Residue replacements in a minibinder against a J domain-containing protein

Target, a J domain-containing protein from Rhamnella rubrinervis: MDMDVDHYSVLGLPSGEEGAELTEKEISRAYKAKALELHPDKRPHDPNAHSNFQKLKSSYDILKDEKARKLFDYLLKVKKEQLRGQSERDAKRRKMVADLERERAAFGAKAREKKRRELQGILKRMQEQGQCKQAKWKLIRLIRRPI

Starting minibinder, 68 residues: MKIKYEFFKKEKEDGKTYYYEEWEDEEKGEYYYLEFEYDDDDEDDELNKELIKLFKKHKKEYLKQKKQ

Folding the sequences together gives this model.
């Protein structure tokens, strides 16, 4: 994942400073509305329905993870300041932005892929074994830490 | 396209109700997972009701396909 994707826009939300002030409930509600709209079952004639739905889920996973969201918000703010082409900012700040963008890209992509593979593997094993619902909920709760 | 539904489930935890479903498109080798939750206070919310209705529809369609 890179900084070219505006995760708030994928959910149909305002981005930047307005997006950073959104509550988890507002983000969750926007995700639910988009999930209903973009579900492949409702879009049989769209060859990109599955891909767009996966992009929606990926963006929501980032915005609901407190650490990932904070990093994304910070990088988006810094990218916006860079694009303004305004006053010569402290060279130290520009170096910090570059370092954070490198870390952000590596962190976000690896974290999402690791979570996705872990969840898929665990859910497959639970389904194959006919497992207790309790075990699945404990795992989902552990992966979906509030705040 | 062949779709393999694994389950829609309802679970209660920490005053929240959780739903999920997952399916696999074997022809494209694609796997996707949809989940959502709501607080007990939001049980009557229209979005939650529509999502639950969609999950129930998918379960019925899946069971229908398995009768062959």
């Amino acid at each position: 994942m890179d900084m070219d994707v505006d995760h708030y826009s994928v959910l149909g939300l305002p981005s930047g400073e307005e997006g950073a002030e959104l509550t988890e409930k507002e983000i969750s509600r926007a995700y639910k509305a988009k999930a209903l709209e973009l579900h492949p079952d409702k879009r049989p004639h769209d060859p990109n329905a599955h891909s767009n739905f996966q992009k929606l889920k990926s963006s929501y996973d980032i915005l609901k993870d407190e650490k990932a969201r904070k990093l994304f918000d910070y990088l988006l703010k810094v990218k916006k300041e860079q694009l303004r082409g305004q006053s010569e900012r402290d060279a130290k700040r520009r170096k910090m932005v570059a370092d954070l963008e490198r870390e952000r890209a590596a962190f976000g992509a690896k974290a999402r892929e690791k979570k996705r593979r872990e969840l898929q593997g665990i859910l497959k094993r639970m389904q194959e074994q006919g497992q207790c619902k309790q075990a699945k909920w404990k795992l989902i709760r552990l992966i979906r830490r509030p705040i | 396209m062949k779709i393999k539904y694994e389950f829609f489930k309802k679970e209660k935890e920490d005053g929240k109700t959780y739903y999920y479903e997952e399916w696999e498109d074997e022809e494209k080798g694609e796997y996707y997972y949809l989940e959502f939750e709501y607080d007990d206070d939001d049980e009557d919310d229209e979005l939650n009701k529509e999502l639950i209705k969609l999950f129930k529809k998918h379960k019925k369609e899946y069971l229908k396909q398995k009768k062959q």

The site was mostly helical. It combined the target's basic Lys25, Arg29, Lys32, Lys57 and Lys64 with packing surfaces at Ala33, Leu36, His39, His50 and Phe53, and the acidic Asp41. The binder met it mainly with its third strand, an acidic loop and a helix.

All structures and binding outcomes here were computed, and none was measured. Each step made replacements in the best design so far, called the incumbent.

1. For the E11L/D42M variant, the predicted affinity declined sharply. Binder Glu11, on the first strand, had no steady target contact, but loop residue Asp42 had formed a salt bridge with target Lys25. Methionine cannot supply that charge, a plausible cost, although the variant could not be placed reliably and neither replacement was tested alone.

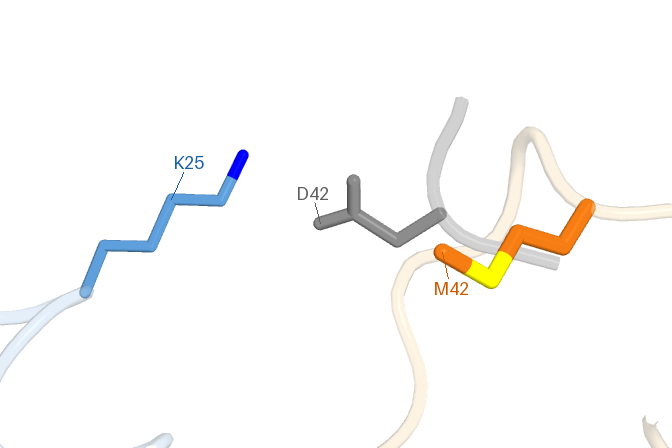
D42M overlaid on the earlier pose, with the old side chain gray, the new one orange and target Lys25 blue. Each close-up shows one of several predicted models, with close polar atoms joined by dashes; some don't hold up in repeat predictions, and the text doesn't count them.

2. Relative to the incumbent, Y31L/E35Y greatly weakened the modelled association. On the binder's third strand, Tyr31 had only grazed target His50 and Gln54, whereas Glu35 had paired with target Lys64. No dependable pose emerged, so the loss of that charge pair to a neutral tyrosine was only a likely explanation.

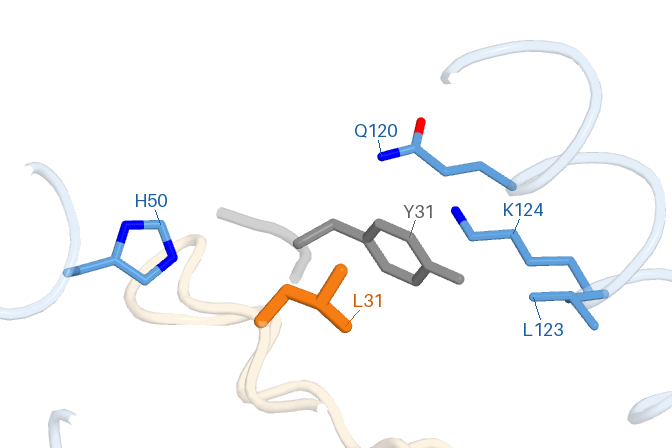
Y31L overlaid on the earlier pose, with target His50, Gln120, Leu123 and Lys124.

3. After E35M/E50M, the binder was predicted to hold the target far more loosely than the incumbent did, and its placement became uncertain. Binder Glu35 again lost the charge that paired with target Lys64, while Glu50, in the binder's helix, had rested against target Leu36. Two setbacks involving position 35 suggested that its acid mattered, without isolating it.

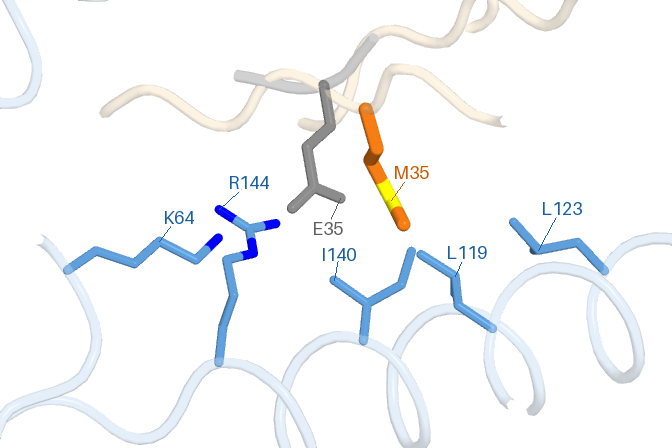
E35M overlaid on the earlier pose, with target residues including Lys64, Leu119 and Arg144.

4. The L47N variant was computed to be about as good a binder as the incumbent, and was not kept. Leu47, in the binder's helix, had lain against target Arg29, Lys32 and Ala33; asparagine met Lys32, Ala33 and Leu36 in a shifted pose. Binder Asp42 also switched from target Lys25 to Arg29, so rearrangement may have offset the smaller nonpolar surface.

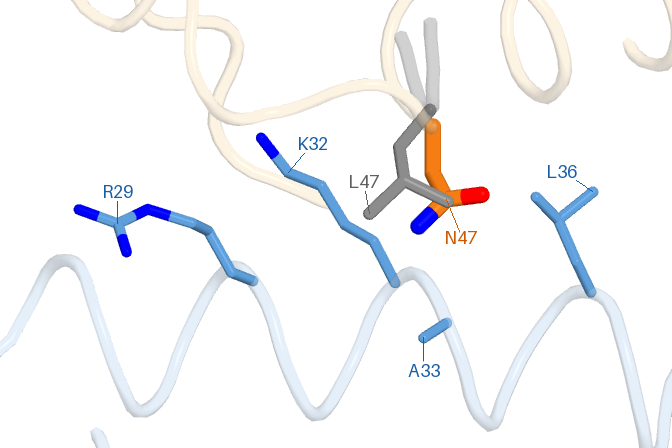
L47N with target Arg29, Lys32, Ala33 and Leu36.

5. For E11V/W23H, the predicted affinity fell steeply. Binder Glu11 had no lasting partner, but Trp23, on the second strand, had packed against target His39 and Phe53. The smaller, more polar histidine probably covered those rings less well, though the paired replacements gave no trustworthy pose to confirm it.

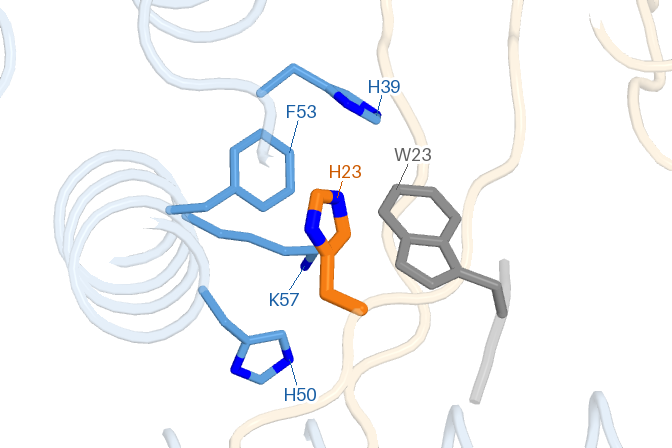
W23H overlaid on the earlier pose, with target His39, His50, Phe53 and Lys57.

6. Compared with the incumbent, E50Q strengthened the predicted association and was carried forward. Glutamine kept the contact with target Leu36, and a neutral amide may suit that hydrophobic neighbour better than a charged carboxylate. Elsewhere, binder Tyr32 gained packing against target His39 as binder His58 lost it, and binder Glu37 gained a hydrogen bond to target Tyr60. Binder Glu61 also no longer sat near the like-charged target Asp41, so the benefit may have been partly indirect.

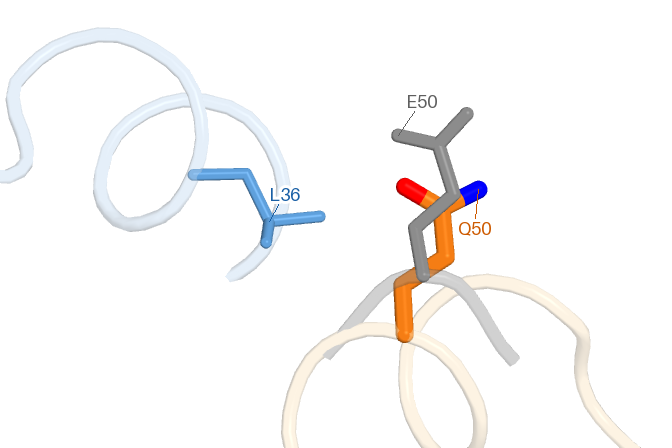
E50Q beside target Leu36.

7. After N48R, the binder was expected to grip the target much more loosely than the incumbent did. Asn48, in the binder's helix, had hydrogen-bonded to target Lys32. Arginine is longer, positively charged and unsuited to accepting a hydrogen bond from lysine, which probably explained why no convincing complex was found.

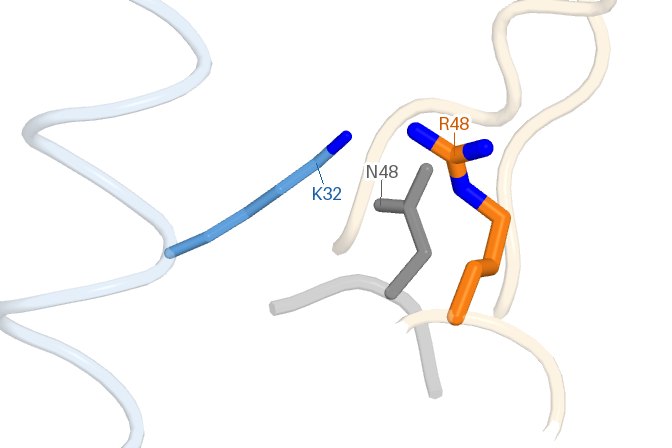
N48R overlaid on the earlier pose, with target Lys32.

8. The L47Q variant was modelled as a far worse binder than the incumbent. Where binder Leu47 had spanned target Arg29, Lys32 and Ala33, glutamine kept only Ala33. The pose moved, and binder Glu35 lost a backbone hydrogen bond to target Tyr31. Because asparagine had been tolerated here in the starting design, side-chain fit seemed a better explanation than polarity alone.

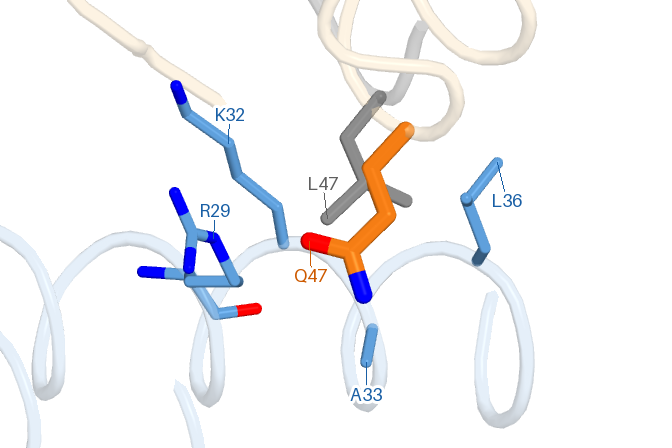
L47Q with target Arg29, Lys32, Ala33 and Leu36.

9. For E21F, the computed affinity dropped markedly. Glu21, on the binder's second strand, had only brushed target His39, and the phenylalanine variant had no reliable placement. So slight a contact did not explain so large a loss.

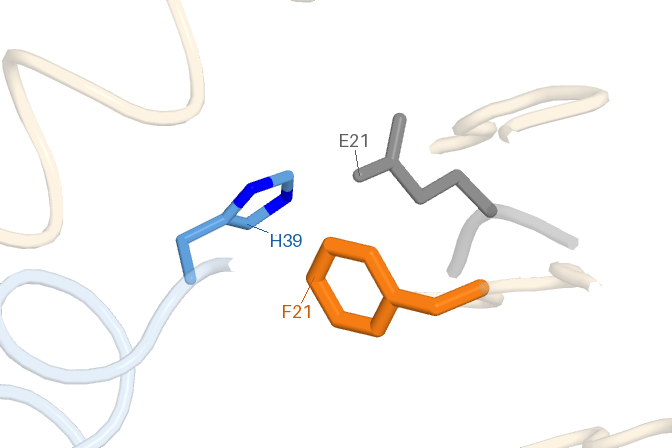
E21F overlaid on the earlier pose, with target His39.

10. Relative to the incumbent, D45E/L54S weakened the predicted association. In the binder's loop, Asp45 had formed a salt bridge with target Arg29, but the longer glutamate found no steady partner; binder Asp44 instead paired with target Arg29 and Lys32 as the pose shifted. In the binder's helix, Ser54 still touched target His39, with less nonpolar surface to offer than leucine. Either change could have contributed.

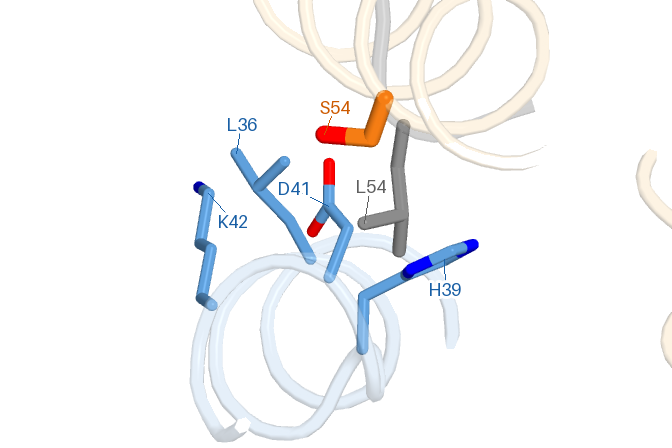
L54S with the old binder overlaid on the new pose, near target Leu36, His39, Asp41 and Lys42.

11. After E30N/E37L, the binder's modelled hold was far looser than the incumbent's. On its third strand, Asn30 preserved the packing against target His50. Binder Leu37 kept a backbone hydrogen bond to target Lys32 but lacked glutamate's hydrogen bond to target Tyr60 and salt bridge to Lys64. These losses may have mattered, as may a shift that separated binder Asp45 from target Arg29.

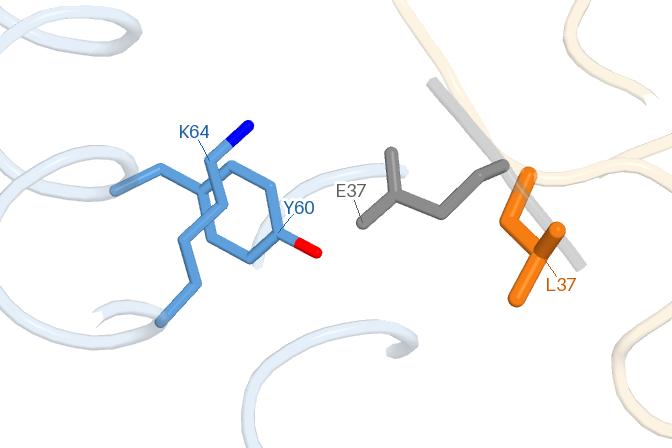
E37L with target Tyr60 and Lys64.

12. The L34K/F36Y variant was predicted to be a much poorer binder than the incumbent. On the binder's third strand, Leu34 had contacted target Phe53, and Phe36 had lain against target Lys32. Putting a positive charge in place of leucine at a lysine-rich site looked more disruptive than adding a hydroxyl to phenylalanine, but the variant gave no credible pose to check this.

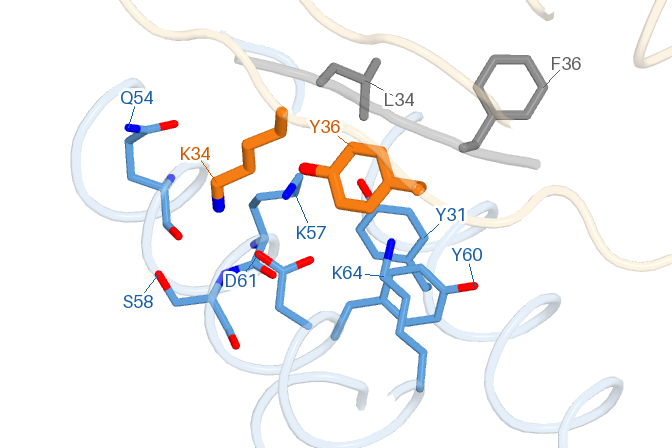
L34K/F36Y overlaid on the earlier pose, with target residues including Tyr31, Lys57, Tyr60 and Lys64.

13. For Y33E/K60R, the predicted affinity improved, and both replacements joined E50Q in the incumbent. Tyr33, on the binder's third strand, had packed against target Lys57; glutamate preserved that packing and added a salt bridge. Binder position 60, in the helix, had no steady target contact before or after. The new charge pair was therefore the likelier contributor, though it was not isolated. Meanwhile, binder Glu37 came close to the like-charged target Glu24.

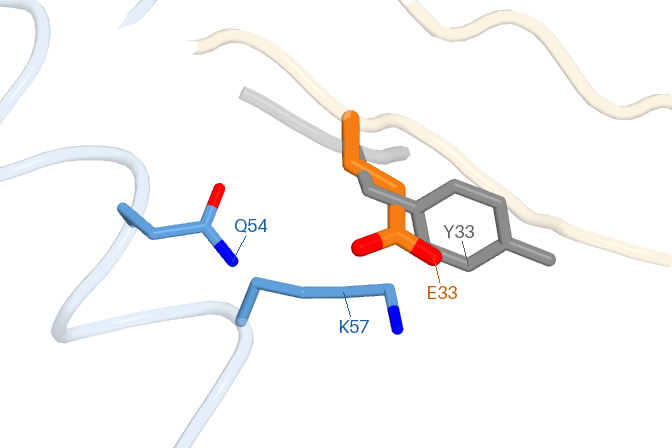
Y33E with the old binder overlaid on the new pose, near target Gln54 and Lys57.

14. Against the incumbent, E37S/L54I strengthened the computed association, and both replacements were kept. Binder Ser37 retained the backbone hydrogen bond to target Lys32 while removing the negative charge near target Glu24. Binder Ile54 packed against target His39, as leucine had. The pose shifted, parting binder Trp23 from target His50 and binder Leu34 from target Phe53. Relief of repulsion, a better fit of the branched isoleucine, or both may have outweighed those losses.

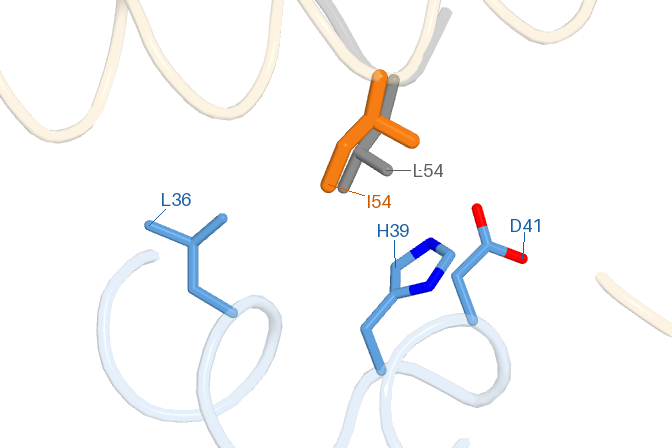
L54I with target Leu36, His39 and Asp41.

15. After M1L/E6D, the binder was predicted to hold on about as tightly as the incumbent, which stayed in place. Neither the binder's first residue nor position 6, on its first strand, engaged the target steadily before or after, consistent with these conservative changes having little effect.

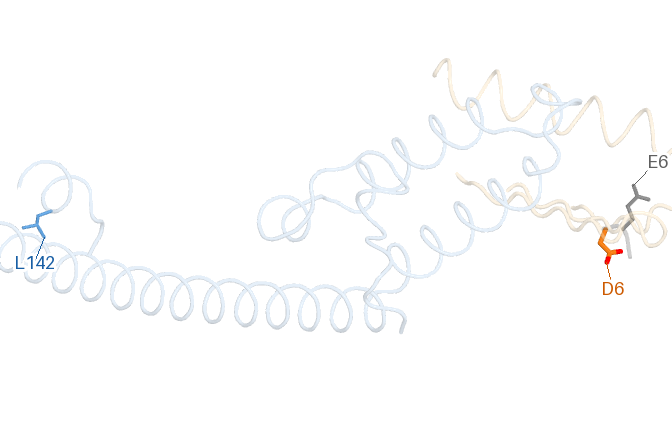
E6D with target Leu142.

16. The I54L/H58F variant was computed to be a far worse binder than the incumbent and could not be positioned with confidence. Binder position 54, against target His39, merely returned to a leucine that earlier designs had accommodated. Suspicion thus fell more on binder position 58, where phenylalanine could not reproduce histidine's hydrogen bond to target Asp41.

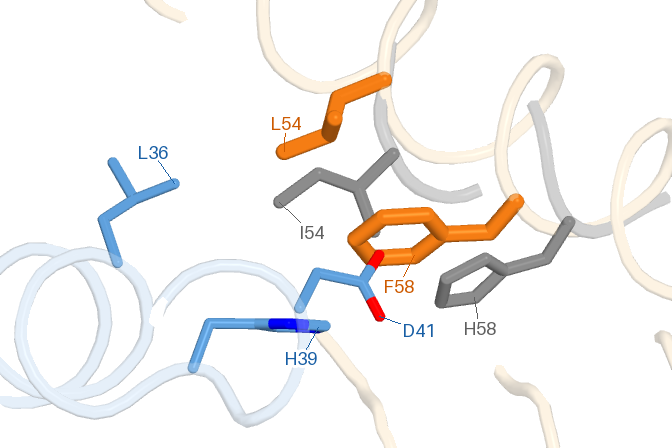
I54L/H58F overlaid on the earlier pose, with target Leu36, His39 and Asp41.

17. For E33Q/E35V, the expected affinity declined severely, leaving no well-defined complex. Binder Glu33 had paired with target Lys57, and binder Glu35 with target Lys57 and Lys64. Removing both charges probably cost more than was gained by easing the repulsion between Glu35 and target Asp61.

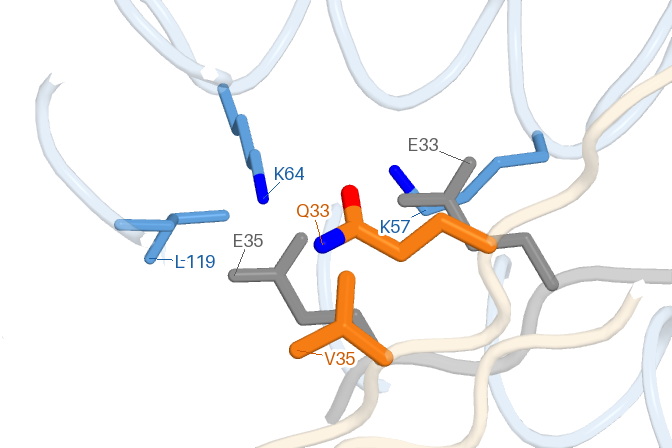
E33Q/E35V overlaid on the earlier pose, with target Lys57, Lys64 and Leu119.

18. Relative to the incumbent, S37Q/K66E greatly weakened the predicted association. Binder Gln37 kept the backbone hydrogen bond to target Lys32, and helix position 66 had no stable partner in either form. As the pose moved, binder Tyr32 lost its hydrogen bond to target His39, yet binder Trp23, Leu34 and Phe36 regained packing. These mixed changes did not clearly explain the decline.

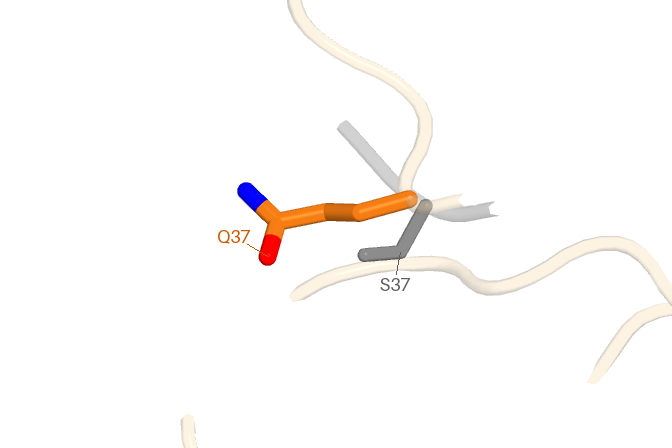
S37Q, with no target residue near enough to be drawn.

The best design was the incumbent from step 14, carrying Y33E/E37S/E50Q/L54I/K60R, and it was predicted to bind far better than the starting design.

Final sequence: MKIKYEFFKKEKEDGKTYYYEEWEDEEKGEYYELEFSYDDDDEDDELNKQLIKIFKKHKREYLKQKKQ

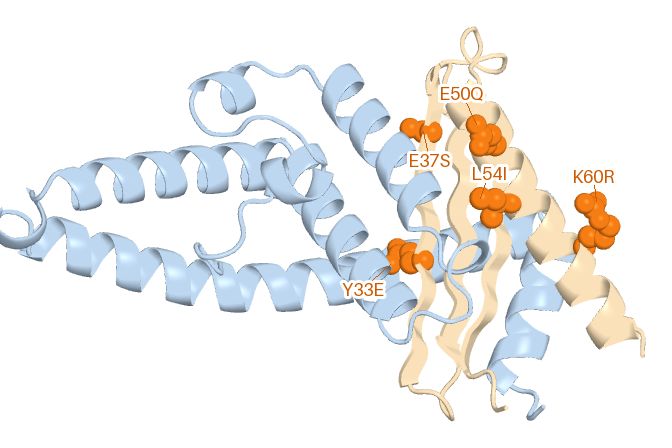
The final complex, with the target pale blue, the binder pale orange and side chains changed from the start as orange spheres.

The predictions favored a binder that met the target's basic residues with well-placed acids: Glu33 and Glu35 facing target Lys57 and Lys64, Asp39 and Asp42 facing target Lys25, and Asp45 facing target Arg29. At binder position 37, which bonded to target Lys32 through the backbone, the best design carried a small neutral serine, while variants containing leucine or glutamine fared poorly. Binder Tyr32 supplied an aromatic ring against target His39, Pro40 and Phe53.

Along the binder's helix, the predictions favored hydrophobic Leu47, Leu51 and Ile54 over the target stretch from Arg29 to His39, and neutral Gln50 beside target Leu36. Polar partners completed that face, with binder Asn48 meeting target Lys32 and binder Lys57 and His58 meeting target Asp41. The clearest replacements to avoid were N48R, L47Q and E21F, each tested alone. Paired replacements also argued, less directly, against removing the acids at binder positions 33, 35 and 42, making Trp23, Leu34 or position 54 more polar, or giving up the hydrogen bond from His58.